The target is the transcriptional regulatory protein ZraR from Candidatus Brocadiales.

Target sequence: MNEKVLVIDDTEIIVSLFKRFLLRQGYDISTAYSYHGAMAKMGNIEFDLVLTDIDLGEDKSGIDILKEVKRTNPACPVILCTGNPDILTMSEARRIGAYDCMYKPVNLETLSHRINSALGNKTVSDIL

Starting binder sequence: MKKEDIKLKLGGKEYTFDEAAEIVNKYFPDKDYKKGMKEYLKNNKKEFRKEFEKFLDKIDEKDEKDEQLMLTVIQLMKYLEKEGILNQ

This is the structural model for those sequences.
Amino acid sequence: MNEKVLVIDDTEIIVSLFKRFLLRQGYDISTAYSYHGAMAKMGNIEFDLVLTDIDLGEDKSGIDILKEVKRTNPACPVILCTGNPDILTMSEARRIGAYDCMYKPVNLETLSHRINSALGNKTVSDIL
Amino acid sequence: MKKEDIKLKLGGKEYTFDEAAEIVNKYFPDKDYKKGMKEYLKNNKKEFRKEFEKFLDKIDEKDEKDEQLMLTVIQLMKYLEKEGILNQ
Repeated sequence: MNEKVLVIDDTEIIVSLFKRFLLRQGYDISTAYSYHGAMAKMGNIEFDLVLTDIDLGEDKSGIDILKEVKRTNPACPVILCTGNPDILTMSEARRIGAYDCMYKPVNLETLSHRINSALGNKTVSDIL
Repeated sequence: MKKEDIKLKLGGKEYTFDEAAEIVNKYFPDKDYKKGMKEYLKNNKKEFRKEFEKFLDKIDEKDEKDEQLMLTVIQLMKYLEKEGILNQ
């Protein structure tokens, strides 16, 4: 019933804040702190949206997560977060298949609107 | 989650929310972290600066219990750590 969202960031406090906020918005939230943790969750759950930080503090990144999501579940929108705009522009993010890219510090109200839009596009299509 | 419950681990050290805010204020000593962050970023990456300044214009500096403020402080602390400022 509630849309399933996977939140990925290598910092536990940030994941907790996103989860707390998004649970109040009515989403079903799963969390991961690494590439491999995310792969494990996606192997067991089909998510409606993935929110991931680009820099995960390891050799794999949120870009690698995006590629895997688009390979295995191309209909699932991915929103990227980055603290470094030199790594990825919005135009480049869209070219590689991301729904959106947000710069840190993340505005939660903006994030809520971006997630709702990503999921709403799918829901509106189904109704019409 | 209340700000009192926040424990942030950076560089092998653990910080409370108040400790993290104090460090941010140290690097922006006029106690107006929004202004201080804008000045710091003025000389750093152009595109990041533009997006960050738009975000800072939306922060209510007086809402210390806002989840948004908590997220902002923590992400700024991570930024300072990544730039090597916390290890100086």

All structures and binding outcomes here are computed predictions, with no experiment behind them.

## Candidate 1

The starting binder, the first baseline, receives I6Y, E67Q and K78H. Its Ile6 touches target Ile13, its Glu67 forms salt bridges with target Arg20 and Arg24, and its Lys78 pairs with target Asp9 and Asp10 and hydrogen-bonds to Thr11. Is predicted binding improved, impaired or maintained?

Likely impaired. No reliable bound arrangement emerges. Glutamine and mostly neutral histidine probably give up both sets of salt bridges.

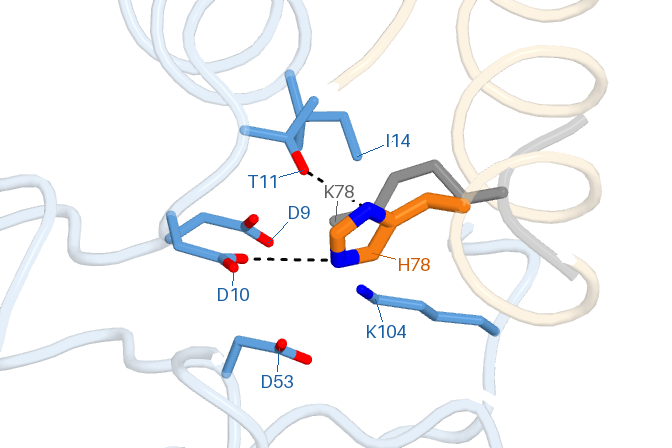
K78H near target Asp9, Asp10 and Asp53, with the old side chain gray, the new one orange and target residues blue. These views use one predicted model apiece and draw its polar contacts as dashes; a bond that most other predictions lack is treated as absent in the text.

## Candidate 2

The replacements are I6N, Q75Y and K78Y. Binder Ile6 touches target Ile13, Gln75 hydrogen-bonds to the target's Val106 backbone, and Lys78 meets the target's aspartates. Is this a predicted improvement or regression?

A regression, with the binder's placement uncertain. Two bulky, uncharged rings may be poor substitutes for these flexible polar side chains.

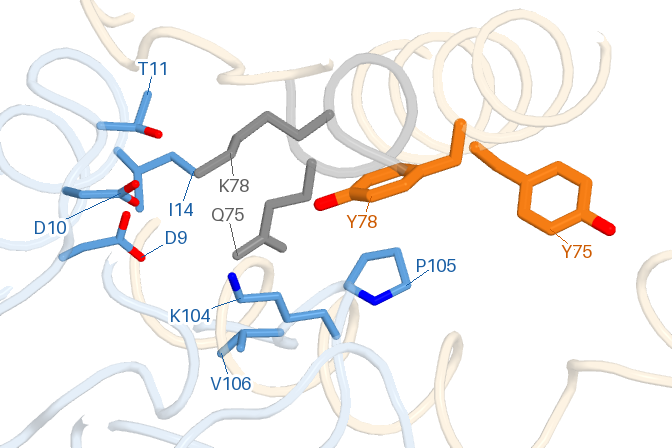
K78Y and Q75Y laid onto the earlier pose, near target Asp9, Asp10 and Val106.

## Candidate 3

Binder Gln68 hydrogen-bonds to the target backbone at Val106 and Leu108, Leu71 nestles among target Ile14, Leu17, Phe18, Val106 and Leu108, and Lys82 pairs with target Asp55. Do Q68D, L71R and K82L reduce predicted affinity?

Yes, it seems to decrease, and no convincing complex forms. Burying arginine's charge in that greasy patch is a plausible cause, though all three replacements could contribute.

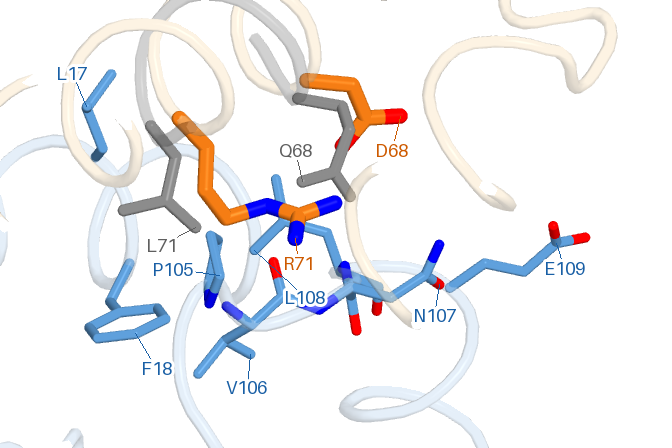
L71R and Q68D laid onto the earlier pose, near target Leu17, Phe18 and Leu108.

## Candidate 4

This candidate carries I59L, E67L and M70I. Binder Ile59 has no lasting contact, Glu67 pairs with target Arg20 and Arg24, and Met70 rests on target Leu17. Estimate the effect on predicted binding.

It likely improves greatly, and this becomes the baseline. The binder shifts: its Leu67 lies against target Leu17, Arg20, Phe21 and Leu108, Ile70 stays on target Leu17, and Leu59 makes a backbone hydrogen bond with target Arg20. Wider hydrophobic coverage may outweigh the lost salt bridges, but no replacement is tested alone.

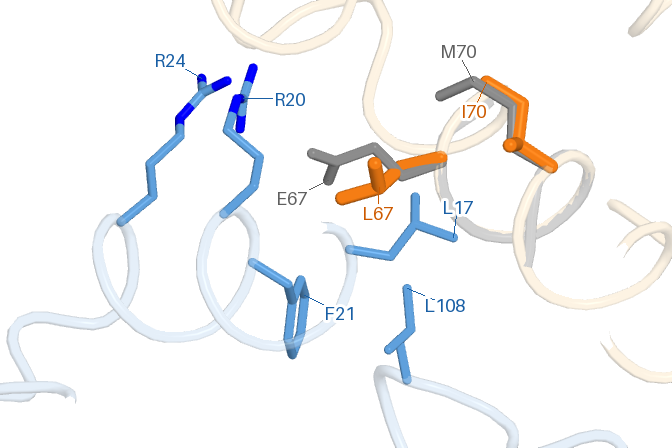
E67L and M70I near target Leu17, Arg20, Phe21 and Leu108.

## Candidate 5

K9N, K45E and L69I alter three binder residues that have no consistent target contact in the baseline. Should we expect an improvement or a regression?

A predicted regression. Binder Glu45 reaches target Ile13, but contacts elsewhere with target Ser16, Leu17 and Arg20 drop away. The new negative charge may sit badly near target Glu12.

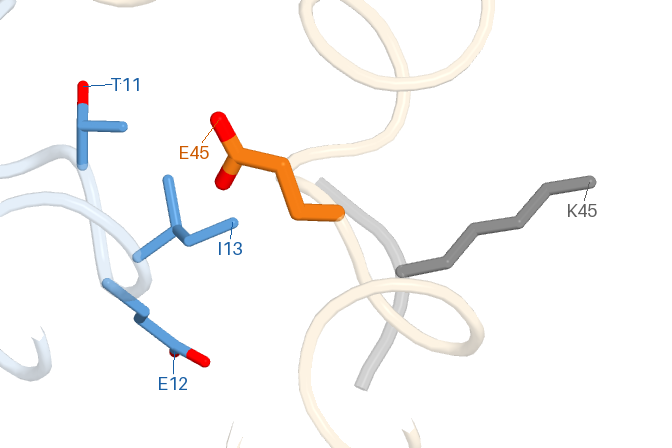
K45E near target Thr11, Glu12 and Ile13, with the old binder laid onto the new pose.

## Candidate 6

Binder Arg49 forms a salt bridge with target Glu12 and touches Ile13, while binder Gln68 bonds to the target backbone at Val106 and Leu108. Do R49V and Q68S lower expected affinity?

Yes, it appears to fall. Binder Val49 touches target Glu12 without pairing with it, and Ser68 keeps its bond only to target Leu108. Both side chains are probably too short, and valine lacks the charge.

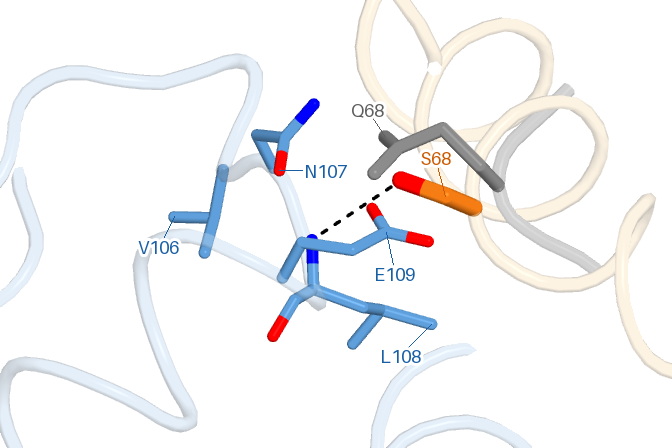
Q68S beside target Val106, Asn107 and Leu108.

## Candidate 7

The replacements are G11N, K62V and I74F. Binder Gly11 and Lys62 make no regular contact, and Ile74 touches target Ile13 and Ile14. Does predicted binding improve, suffer or hold?

It likely improves, and all three join the baseline. Binder Phe74 rests on target Ile13, Val62 gains a backbone hydrogen bond with target Arg20, and Asn11 makes no contact. Binder Asn43 also bonds to the target backbone at Asp10 and Glu12. The gain may come from a subtle reseating of the binder.

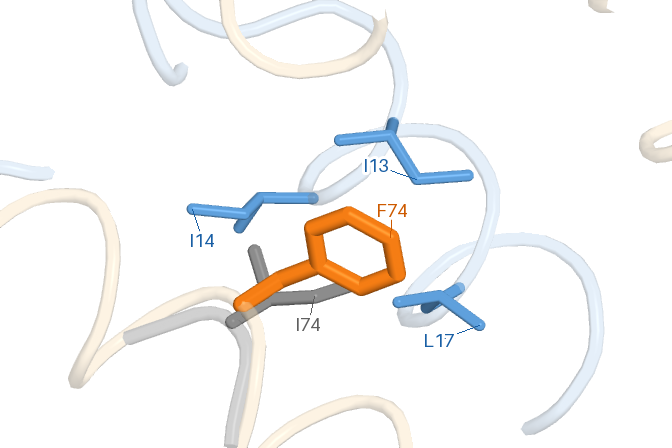
I74F beside target Ile13, Ile14 and Leu17.

## Candidate 8

Binder Phe52 covers target Glu12 and Ile13, Leu71 contacts target Leu17, Phe18 and Leu108, and Thr72 touches target Pro105. Are F52M, L71M and T72D together an improvement or a regression in the model?

A large regression. Binder Met52 only grazes target Ile13, Met71 loses target Leu108, and Asp72 brings a charge against target Pro105. Flexible methionines may fit these surfaces less snugly.

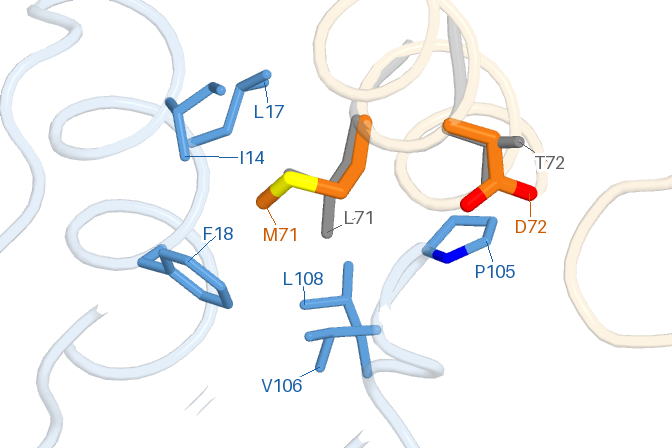
L71M and T72D near target Leu17, Phe18 and Pro105.

## Candidate 9

Binder Leu56 skims target Glu12, Ile13 and Ser16, and Leu59 lies on target Leu17 and Arg20. Binder Lys78 now pairs with target Asp9, Asp10 and Asp53. Do L56K, L59F and K78L reduce computed affinity?

Yes, it seems to drop. Binder Lys56 finds no partner, Phe59 trades target Leu17 for Ser16, and Leu78 touches target Thr11 and Ile14. Nonpolar contact probably cannot repay the lost salt bridges.

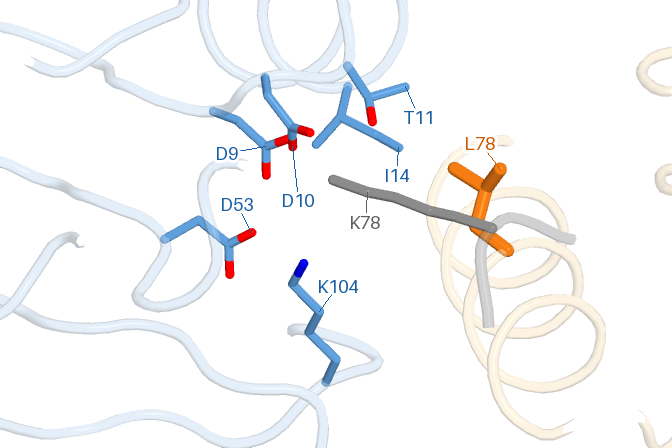
K78L near target Asp9, Asp10, Thr11, Ile14 and Asp53.

## Candidate 10

F52Y and L59R replace the binder's phenylalanine on target Glu12 and Ile13 and its leucine on target Leu17 and Arg20. Estimate how modelled binding responds.

It is likely much impaired, and the binder finds no dependable position. Its Arg59 could repel target Arg20, although the added hydroxyl at position 52 may also interfere.

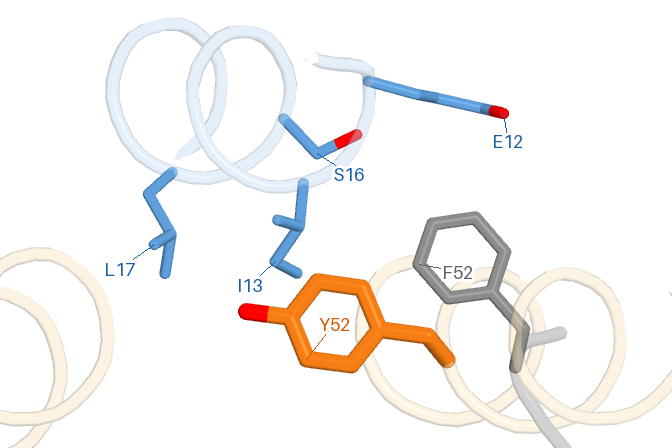
F52Y laid onto the earlier pose, near target Glu12 and Ile13.

## Candidate 11

Binder Arg49 pairs with target Glu12, and binder Leu59 contacts target Leu17 and Arg20. Would R49P with L59Y be an improvement or a regression?

A predicted regression. The binder shifts, and neither new residue holds a contact. Proline removes the charge and may distort the helix, while tyrosine may be too bulky.

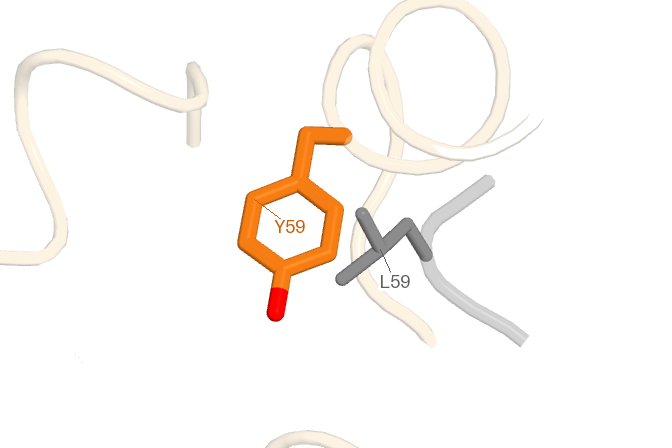
L59Y with the old binder laid onto the new pose, and no target residue close enough to draw.

## Candidate 12

Binder Phe55 touches target Ile13, Leu67 touches target Phe21 and Leu108, and Leu71 touches target Leu17, Phe18 and Leu108. Do F55N, L67Q and L71I reduce predicted affinity?

Yes, it seems to fall sharply, leaving no trustworthy bound structure. Two hydrophobic contacts turn polar and a third changes shape, which probably undermines the core of the interface.

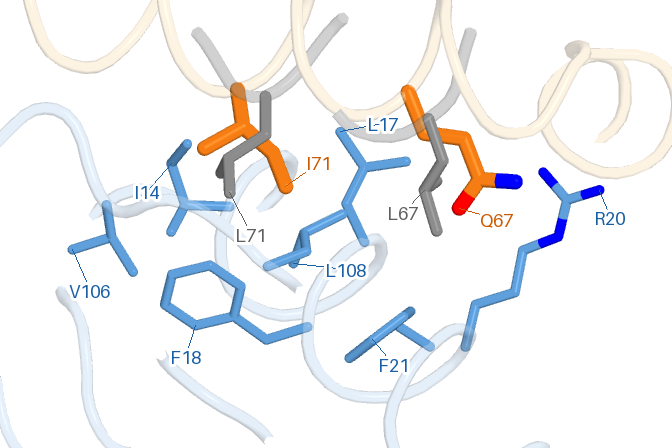
L71I and L67Q near target Leu17, Phe18, Phe21 and Leu108.

## Candidate 13

The replacements are L56N and Q68V. Binder Leu56 brushes target Glu12, Ile13 and Ser16, and Gln68 bonds to the target backbone at Val106 and Leu108. Is modelled binding improved, impaired or maintained?

Likely impaired, and badly. The binder adopts a different pose in which neither new residue engages the target. Valine's side chain cannot hydrogen-bond, so an anchor may be lost.

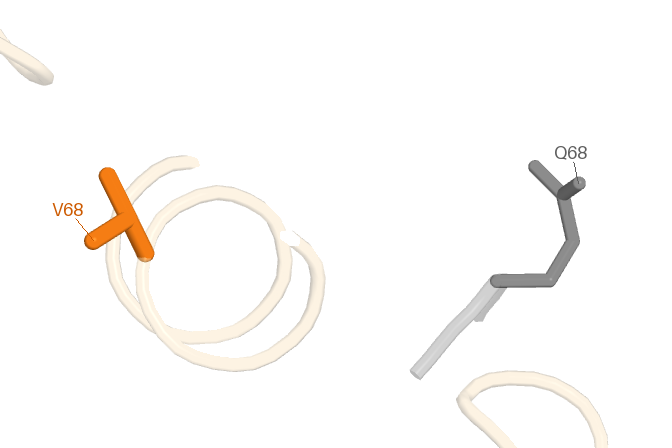
Q68V with the old binder laid onto the new pose, and no target residue close enough to draw.

## Candidate 14

Binder Asp60 and Val62 make backbone hydrogen bonds with target Arg24 and Arg20 respectively, and Lys78 sits among the target's aspartates. Is the candidate with D60E, V62W and K78Y an improvement or a regression?

A large predicted regression, with no well-defined complex. Losing the lysine's charge is again a suspect, and tryptophan may crowd the binder's loop.

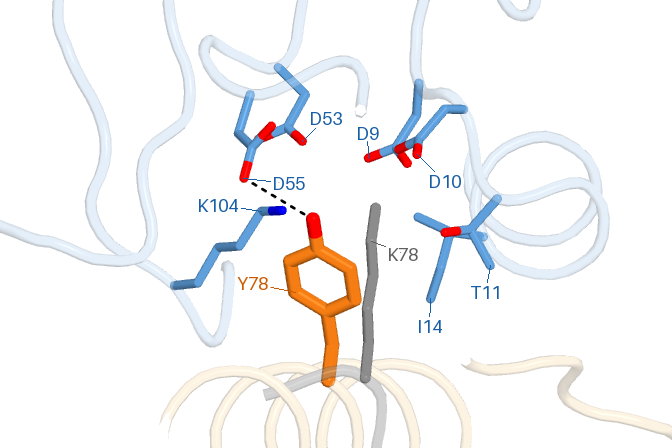
K78Y near target Asp9, Asp10 and Asp53.

## Candidate 15

Binder Leu59 contacts target Leu17 and Arg20, and Leu69 has no stable contact. Binder Gln75 touches target Ile14 and Lys104 and bonds to the Val106 backbone. Do L59I, L69E and Q75T lower expected affinity?

Yes, it appears to drop steeply, and the placement becomes unreliable. Threonine probably cannot reach the target backbone, and returning to isoleucine at binder position 59 may undo part of an earlier gain.

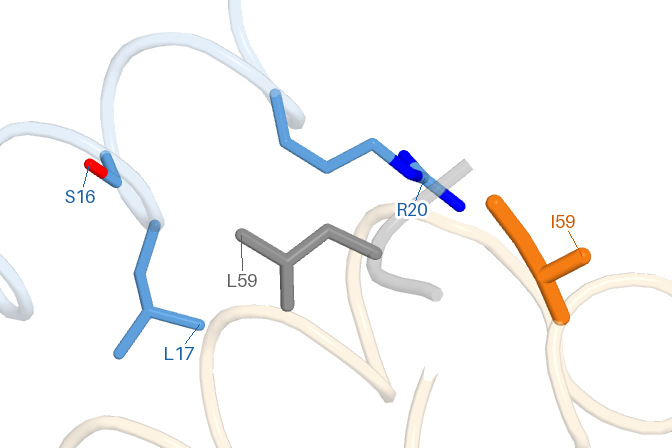
L59I laid onto the earlier pose, near target Ser16, Leu17 and Arg20.

## Candidate 16

Binder Glu64 rests on target Phe21, and binder Lys82 pairs with target Asp55. Estimate whether E64Y and K82R improve, impair or maintain computed binding.

They likely impair it severely. Binder Tyr64 adds contact with target Leu108 and a bond to the Glu109 backbone, and Arg82 pairs with both target Asp10 and Asp55. Binder Asn43 and Phe52 lose their hold around target Asp10 and Glu12, but the contacts do not explain so large a drop.

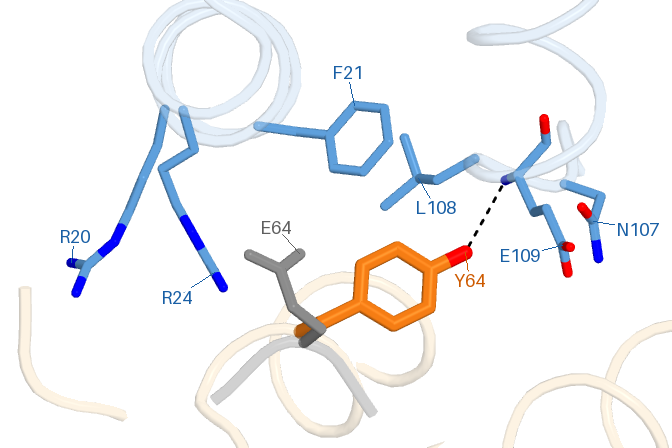
E64Y near target Phe21, Leu108 and Glu109.

## Candidate 17

A21M and N25S lie in the binder's first helix, where neither original residue keeps contact with the target. Is this a predicted improvement or regression?

An improvement, and both enter the baseline. The new residues also stay off the target, while binder Lys45 gains a salt bridge with target Glu12. The effect is presumably indirect, and the contacts leave its mechanism unclear.

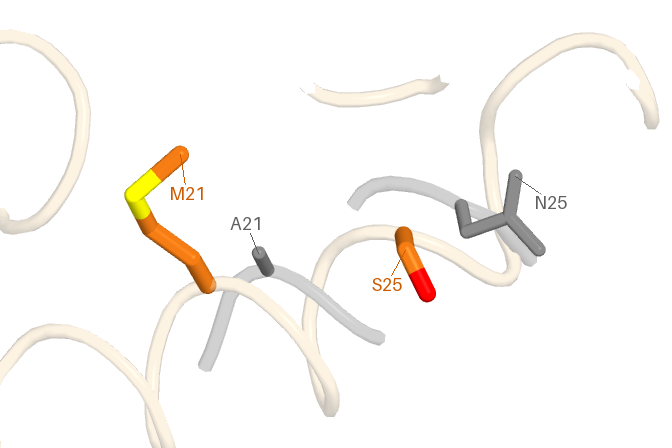
A21M and N25S, with no target residue close enough to draw.

## Candidate 18

Binder Phe55 lies on target Ile13, Glu61 just reaches target Arg24, and Lys78 pairs with target Asp9, Asp10 and Asp53. Do F55Q, E61A and K78L reduce computed affinity?

Yes, it seems to decrease greatly. Binder Gln55 and Ala61 lose touch with the target, and Leu78 keeps only its packing against target Thr11 and Ile14. Giving up both a hydrophobic contact and a charged anchor probably accounts for the decline.

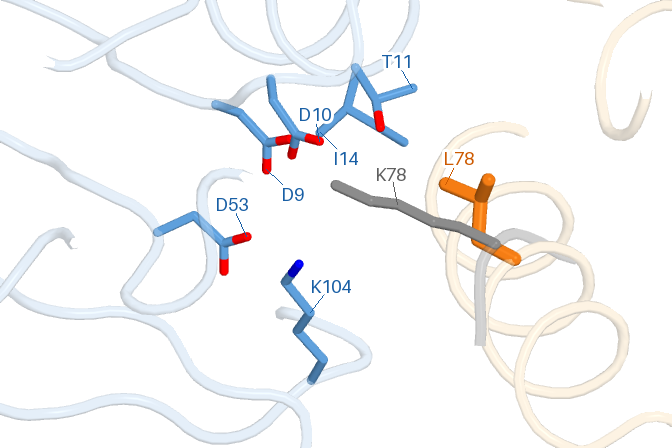
K78L beside target Asp9, Asp10, Thr11, Ile14 and Asp53.

## The resulting design

Candidate 17 is the best overall, with a confidently modelled interface and far better predicted binding than the start. It carries G11N, A21M, N25S, I59L, K62V, E67L, M70I and I74F.

Final binder sequence: MKKEDIKLKLNGKEYTFDEAMEIVSKYFPDKDYKKGMKEYLKNNKKEFRKEFEKFLDKLDEVDEKDLQLILTVFQLMKYLEKEGILNQ

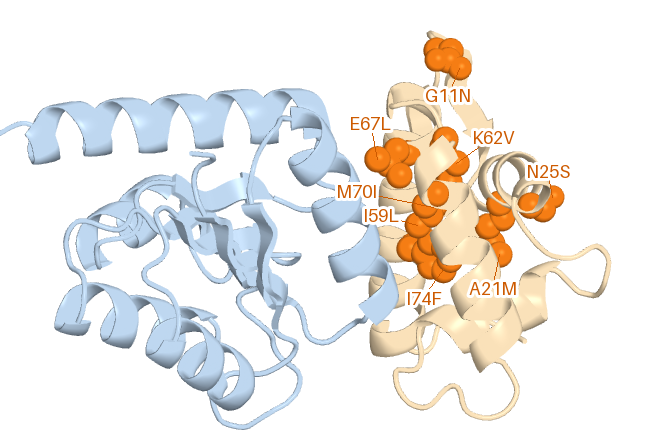
The final complex, with the target pale blue, the binder pale orange and side chains that differ from the start as orange spheres.

## What this target wants

The predictions favor hydrophobic cover for target Ile13, Leu17, Phe18, Phe21 and Leu108. The binder supplies leucines at 59, 67 and 71 and isoleucine at 70, with phenylalanines at 52, 55 and 74 over target Ile13. Shape appears to matter, since even candidates with conservative replacements at 52, 59 or 71 fare worse.

Around that core, the predictions favor long polar side chains. Binder Gln68 and Gln75 hydrogen-bond to the target backbone at Val106, with Gln68 also reaching Leu108. Positive charges meet the acidic surface: binder Lys78 at target Asp9, Asp10 and Asp53, Lys82 at target Asp55, and Lys45 and Arg49 at target Glu12.

Because replacements come in groups, these assignments are inferences. The predictions argue against removing the charge at binder position 78, replacing either glutamine, putting polar or charged groups into the hydrophobic core, and assuming that a bigger side chain with more contacts will raise predicted affinity.